Target, a bacterial 2,3-dehydroadipyl-CoA hydratase: MLDYSDINCYDIHFMRQFNDAIDSANDDTEIKVVLLKSASARCFCVGADVKAFLANDTSANKEMIDAARSALAKIEASSKIFIAVIGGHTLGGGLEMVMACDLRFAAEGKYVFGLPEVKLGLMPGNGGSVRLPRLIGASRALRLLVTGDNIGPEEAYRIGLVNELCSCEMIDEEAESYARTLAQGASLAIAAIKRSVFDGRHLSLQDALALEDSLVEPLYNSEDAAEGFLAFKEKREPRYRGR

Starting design, a 64-residue minibinder: MKKKRTIILYLLQDEDGNLVDGGIEVVEDEDDDKKLKEEVKKIKDKYKDNKNYRLTIFLIEMIK

The predicted pose of the binder on its target:
Amino acid sequence: MLDYSDINCYDIHFMRQFNDAIDSANDDTEIKVVLLKSASARCFCVGADVKAFLANDTSANKEMIDAARSALAKIEASSKIFIAVIGGHTLGGGLEMVMACDLRFAAEGKYVFGLPEVKLGLMPGNGGSVRLPRLIGASRALRLLVTGDNIGPEEAYRIGLVNELCSCEMIDEEAESYARTLAQGASLAIAAIKRSVFDGRHLSLQDALALEDSLVEPLYNSEDAAEGFLAFKEKREPRYRGR
Amino acid sequence: MKKKRTIILYLLQDEDGNLVDGGIEVVEDEDDDKKLKEEVKKIKDKYKDNKNYRLTIFLIEMIK
């Protein structure tokens, strides 16, 4: 049984500060990658506290939900790569948050992922029934959503909910190393790839290909494209500037 | 140089879920996580006597 003292929860104050932090990262052109982590024992995030949700009036709960929606939308629309680094229980709104990230690294361990809202007669309110099937397929997502069943990090990795499974001792180092490789990469191209991959998945094939064309065309004349070609020809590491 | 800015969001909730404290800290590290680890430890130590309360510490690490 999950110990509630180990569960990270968010409220309106947290979500406002989280939104401000995302804005800060998006407004800073030197920032290329953002890692989202918990320093709390055994829990990443479990979303809104059910007791607090039921005790709040409707207006306060709507404000919190809207702030969470805004943060997730900013992560998805960002030109930066957001990576969730998961080492503990990731439930409800917390799983919705990490599914809005571009990538998920998970530590091995005895913790769970889940969307348990159905057990309260509810459903996920911040994209759980939208993003989960887009990550793991409709049938796997439906099965988890209608039961509220939990899965471990090994199963999450096997079905594609998380991109990497790391030892708990190495996950911070592995995630940071990956992030720094991206940050040293061609950030204009990386941002364009993110737009093509995530925005294109909602389009017809024809429209997705048109989107890709519009995203790649400005890159042909970028400084990074010139540097990439020159570095390849000269057999050296490229020095990208994001322009 | 491996520069990293981290925004640390933390909050303390009592047994009923009420926010009773919280804050935001910003640390800048180069080549290691020394300042980040020190600040997280300070926050945890600040509330170590609040045994029945829930301390949430969330890290937003910004990589250049």

The site centres on a target strand, K32 to S38, which pairs with the binder's third strand, and a neighbouring helix bearing F14, Q17, F18 and A21. Every structure and binding outcome here is predicted; none is measured.

Each candidate edits the parent sequence, the best binder so far. Residues belong to the binder unless marked as the target's.

## Candidate 1

If we introduce I7E, L9P, L59E and I60M, should we expect improvement?

Result: No, expect a decline. L9, on the first strand, packs against target F14, Q17 and F18; proline keeps only F14 and may distort the strand. E59 retains backbone pairing with target K37 but stops packing against it. New contacts from E7 and M60 apparently cannot compensate.

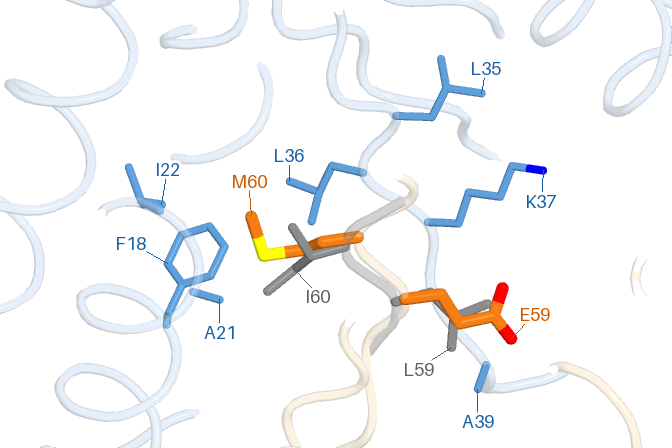
I60M and L59E near target F18, A21 and K37, with old side chains gray, new ones orange and target residues blue. These views use one predicted model apiece and draw its polar contacts as dashes; the text goes by what most predictions agree on, which may be fewer bonds.

## Candidate 2

How do T56I and L59Y change affinity?

Result: They are predicted to lower it sharply. Both third-strand positions keep their partners, target N8 for I56 and target K37 and A39 for Y59. Elsewhere, F58 leaves target F18 and two hydrogen bonds disappear, which may partly explain the drop.

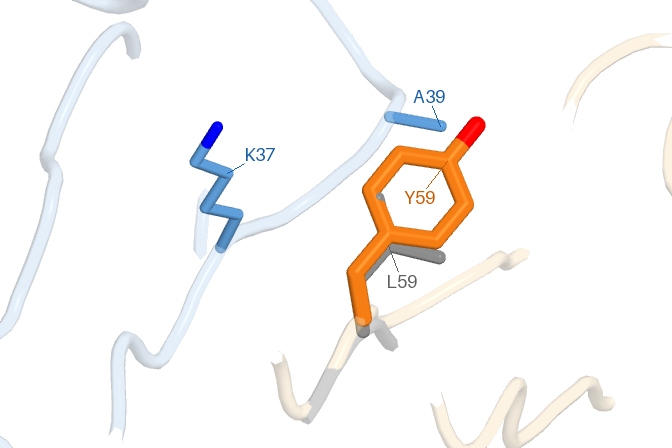
L59Y beside target K37 and A39.

## Candidate 3

Are L9F, F58Y, E61P and M62L a gain or a loss for binding?

Result: A large predicted loss. The binder cannot be placed reliably, so its new contacts are unknown. E61 pairs with the backbone of target L35 and forms a salt bridge with target K37. Proline lacks both an amide hydrogen and a charge, making it one plausible culprit.

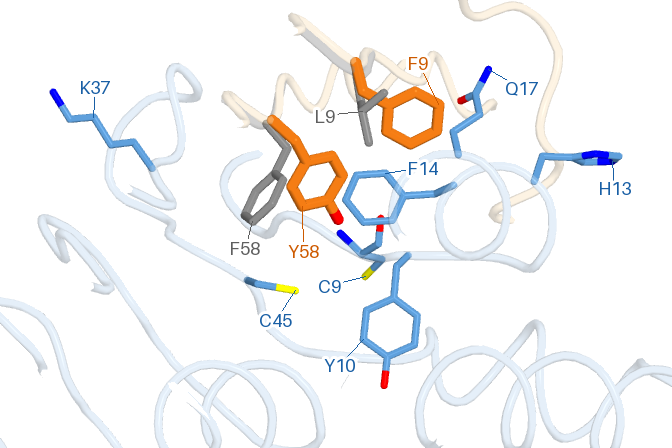
F58Y and L9F, laid onto the parent sequence's pose, near target F14, Q17 and K37.

## Candidate 4

Should we expect G22H, I24R, F58M and I60L to improve the binder?

Result: Yes, improvement is expected, and this becomes the parent sequence. On the second strand, H22 and R24 now rest against target H13 and Q17, respectively. M58 keeps target F14, L36 and F44 while giving up others, and L60 adds target A21 and V34 to F18 and L36. These aliphatic side chains may fit the hydrophobic patch better, though no edit is isolated.

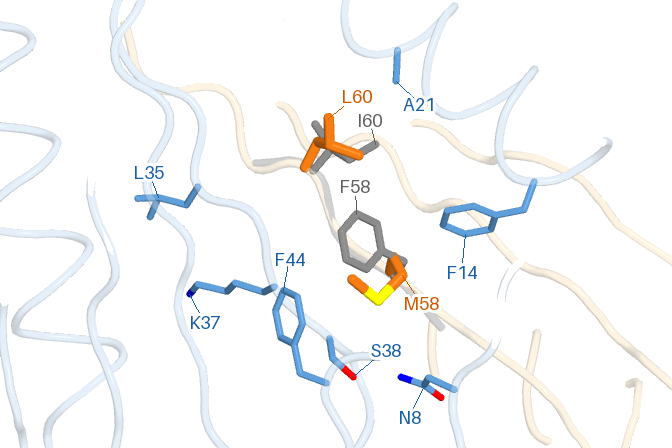
F58M and I60L among target F14, A21, S38 and F44.

## Candidate 5

What do R24Y and L60Y do to affinity?

Result: A steep fall is predicted. Y24 still meets target Q17, and Y60 keeps all of leucine's partners, so their contacts do not explain it. Tyrosine's bulk and hydroxyl may suit the nonpolar surroundings of position 60 poorly.

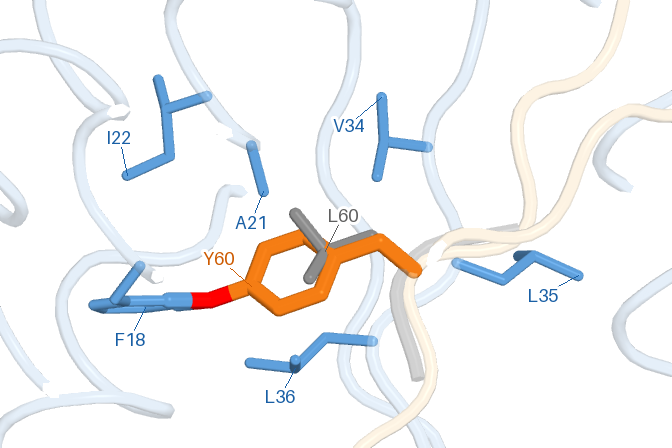
L60Y among target F18, A21, V34 and L36.

## Candidate 6

Would you call K2L, R5H, E15N and R24Y a gain or a loss?

Result: A loss, as modelled. H5 gives up arginine's salt bridge with target D28, consistent with histidine being mostly uncharged. L2 no longer lies against target R180, and Y24 only grazes target Q17. Any of these could contribute.

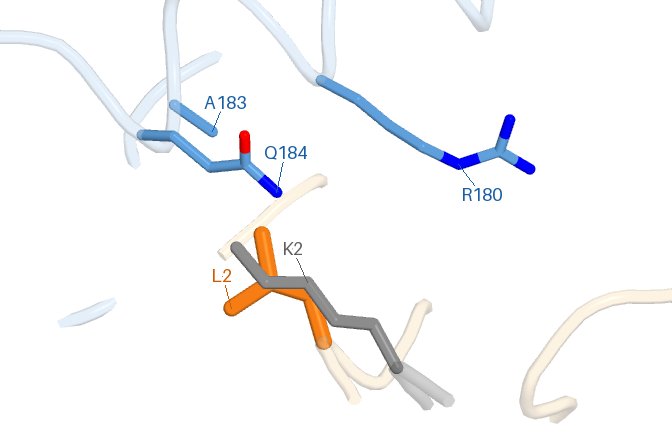
K2L near target R180, A183 and Q184.

## Candidate 7

If we introduce K2M and L9F, should the binder improve?

Result: No, expect a large decline. M2 stays against target R180. F9 adds target A21 to leucine's contacts, but nearby L11 loses target Y10 and D11. The larger ring may push its neighbours out of position.

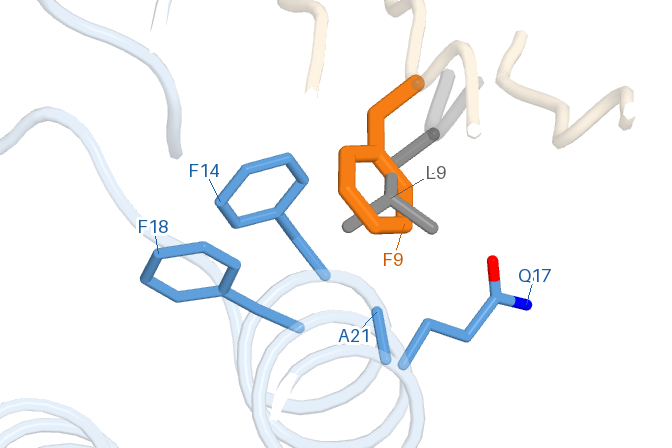
L9F against target F14, Q17, F18 and A21.

## Candidate 8

How do Q13R and K64P affect affinity?

Result: It is predicted to stay about level. R13 turns a marginal position into a hydrogen bond with the backbone of target C9 and a salt bridge with target D49. Terminal P64 surrenders the salt bridge to target E30. Gains and losses may cancel, and neither edit is kept.

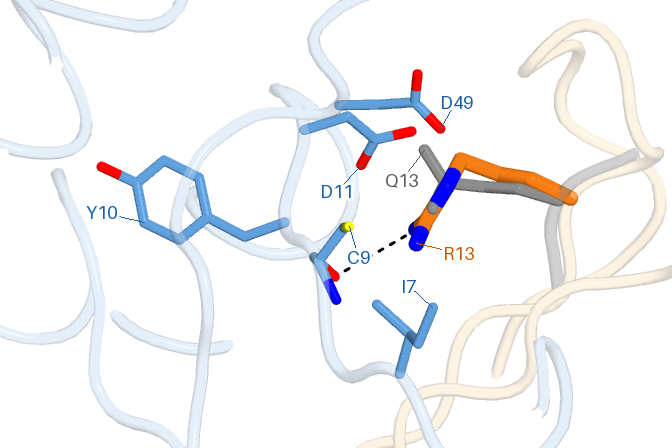
Q13R near target C9 and D49.

## Candidate 9

Do R24E, N50Y, R54P and K64P amount to a gain or a loss?

Result: Seemingly neither; the prediction is a wash, so the parent sequence stays. P54 and P64 lose salt bridges with target D49 and E30, E24 loosens from target Q17, and Y50 remains off the interface. Those bridges may be dispensable, or offset by new contacts elsewhere.

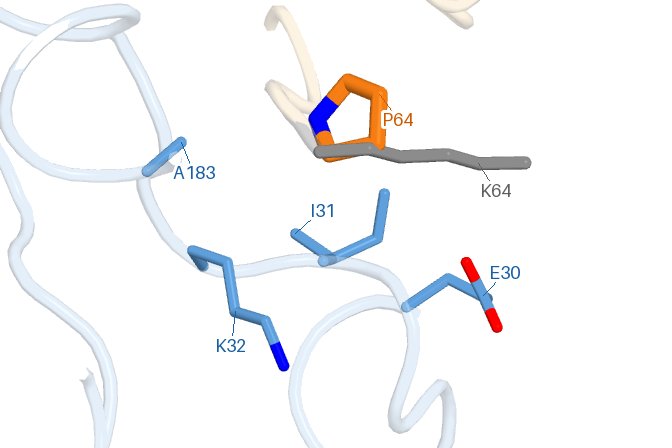
K64P near target E30, I31 and K32.

## Candidate 10

Should we expect improvement from L9N, Q13R, G17L and R54I?

Result: No, expect a decline. N9 hydrogen-bonds to the backbone of target Q17 but abandons target F14 and F18, and I54 loses the salt bridge with target D49. A polar amide is probably a poor substitute for leucine beside aromatic rings.

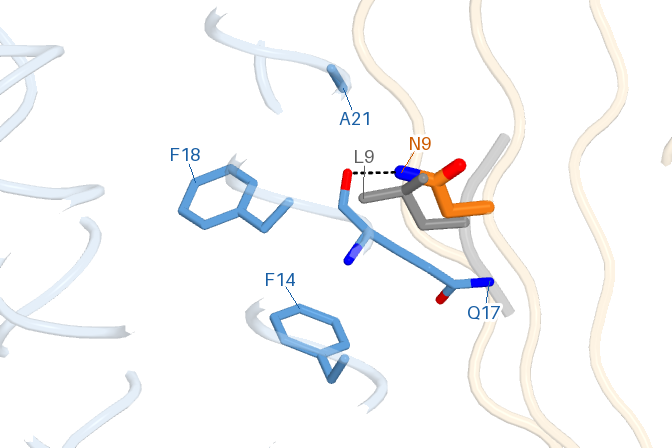
L9N beside target F14, Q17 and F18.

## Candidate 11

How does affinity respond to L9A, L11G, E15R and I57M?

Result: It is expected to fall. A9 reaches only target F14, and G11 loses leucine's hold on target Y10, D11 and F14. M57 preserves pairing with target A39, so the stripped first-strand side chains are the likelier cause.

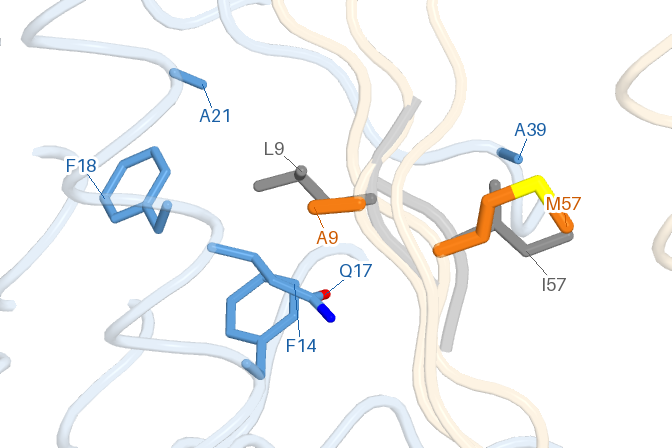
I57M and L9A with target F14, F18 and A39.

## Candidate 12

Is the Q13P, L59V variant a gain or a loss?

Result: A predicted loss. V59 keeps leucine's pairing and packing with target K37, and position 13 has little contact to lose. Proline may disturb the first strand, and R54 does leave target I7 and C9, but the cause is unclear.

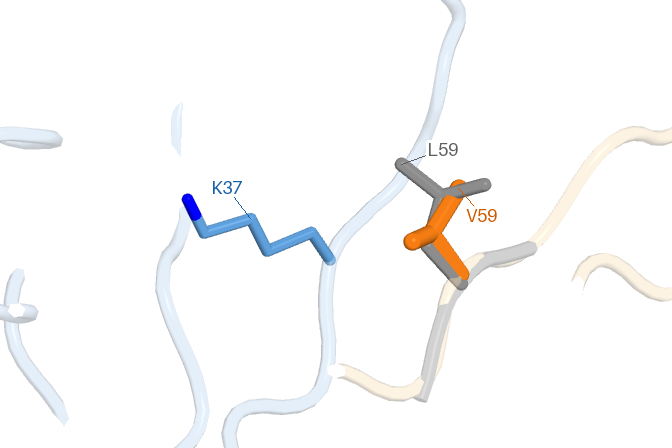
L59V beside target K37.

## Candidate 13

Would Q13L, D16E, K44H and L60Y improve the binder?

Result: No, expect a severe decline. Y60 loses target A21 and V34, again suggesting a poor fit for tyrosine. In a loop, E16 keeps aspartate's charge yet loses its salt bridge with target K51 and its backbone bond with target A52.

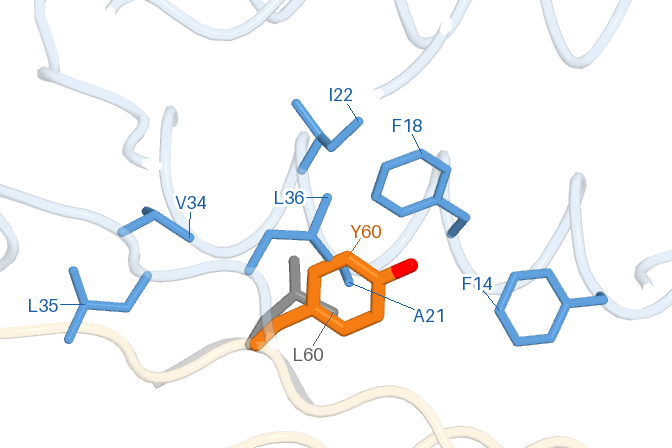
L60Y near target F18, A21, V34 and L36.

## Candidate 14

How do L9A, R24L, V40T and K64R change affinity?

Result: Computed affinity drops greatly. A9 again loses target Q17 and F18, probably because it is too short. R64, though still positive, lacks the salt bridge to target E30; other candidates tolerate that loss, which points more toward position 9.

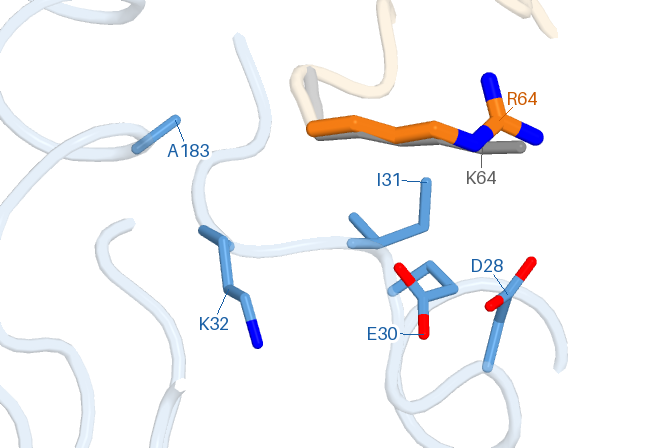
K64R near target E30 and I31.

## Candidate 15

In your view, are Y53H and K64P a gain or a loss?

Result: A predicted gain, and both enter the parent sequence. H53, in a loop, loses a faint contact with target Y4, while P64 trades packing and the salt bridge with target E30 for glancing contacts. None of this explains the improvement. K64P also appears in two neutral candidates, so it cannot simply take the credit.

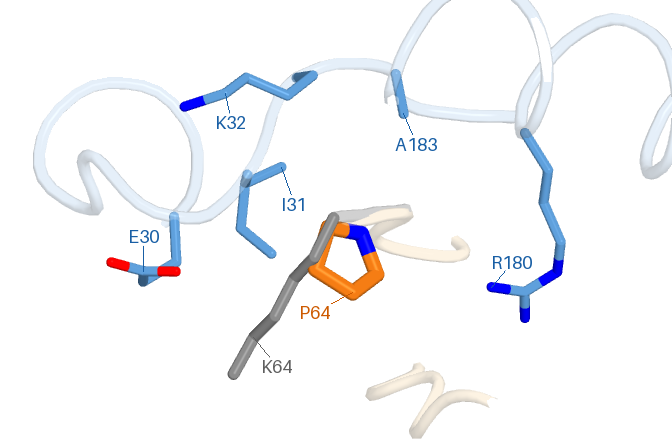
K64P beside target E30, I31 and R180.

## Candidate 16

If we introduce K3M, L9F, L11Y and P64W, should we expect improvement?

Result: No, expect a large decline. F9 again adds target A21, Y11 hydrogen-bonds to the backbone of target C9 and Y10, and W64 lies against target E30 and I31. However, D16 loses target A52 and H22 loses target H13, suggesting that the added bulk displaces other contacts.

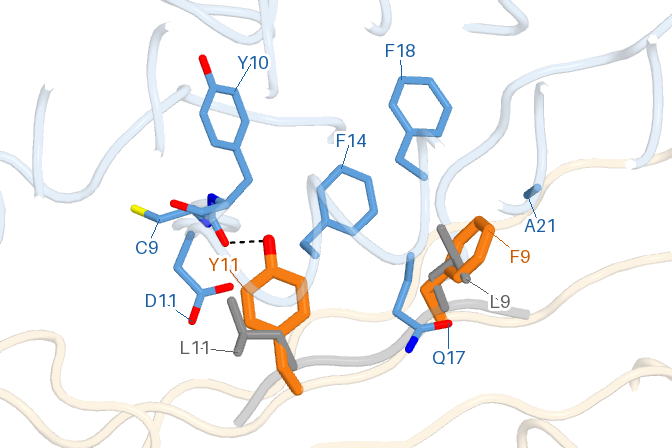
L11Y and L9F near target C9, Y10, F14 and F18.

## Candidate 17

What happens to affinity with R24A and I63V?

Result: It is predicted to fall. Position 24 only brushes the target before and after. V63 keeps its backbone pairing and its packing against target V33, L35, A179 and R180. Smaller valine may fill that space less well, but the contacts do not settle it.

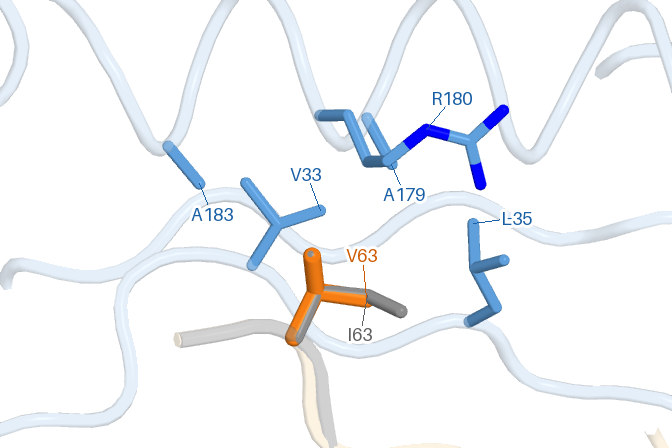
I63V among target V33, L35, A179 and R180.

## What the target wants

The best design is candidate 15, predicted to be far better than the start. It carries G22H, I24R, Y53H, F58M, I60L and K64P.

Final sequence: MKKKRTIILYLLQDEDGNLVDHGREVVEDEDDDKKLKEEVKKIKDKYKDNKNHRLTIMLLEMIP

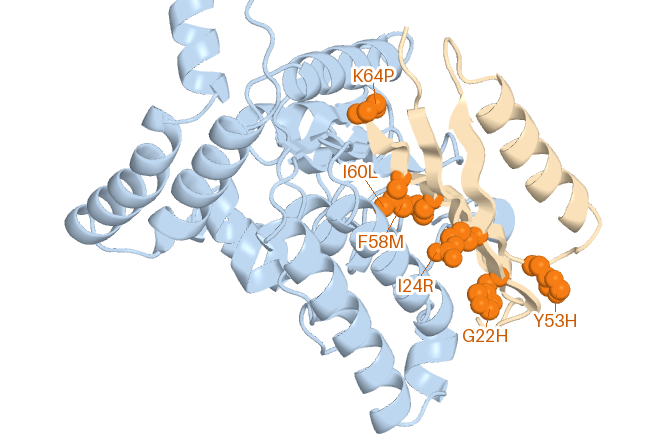
The final complex, with the target pale blue, the binder pale orange and side chains changed from the start as orange spheres.

The predictions favor a strand whose residues I57, L59, E61 and I63 pair with the target backbone between K32 and A39. Between them, nonaromatic hydrophobic side chains cover the target's nonpolar patch: M58 on target F14 and F44, L60 on target F18 and V34, and M62 on target A25 and I31.

They also favor leucines at 9 and 11 against target F14, with H22 beside target H13. At the rim, the best design retains salt bridges from K4, R5, R54 and E61 to target E176, D28, D49 and K37, respectively, while position 64 needs no charge.

The predictions argue against smaller, polar or aromatic residues at 9, tyrosine at 59 or 60, and proline at 9, 13 or 61. Because every candidate combines edits, these preferences remain inferences.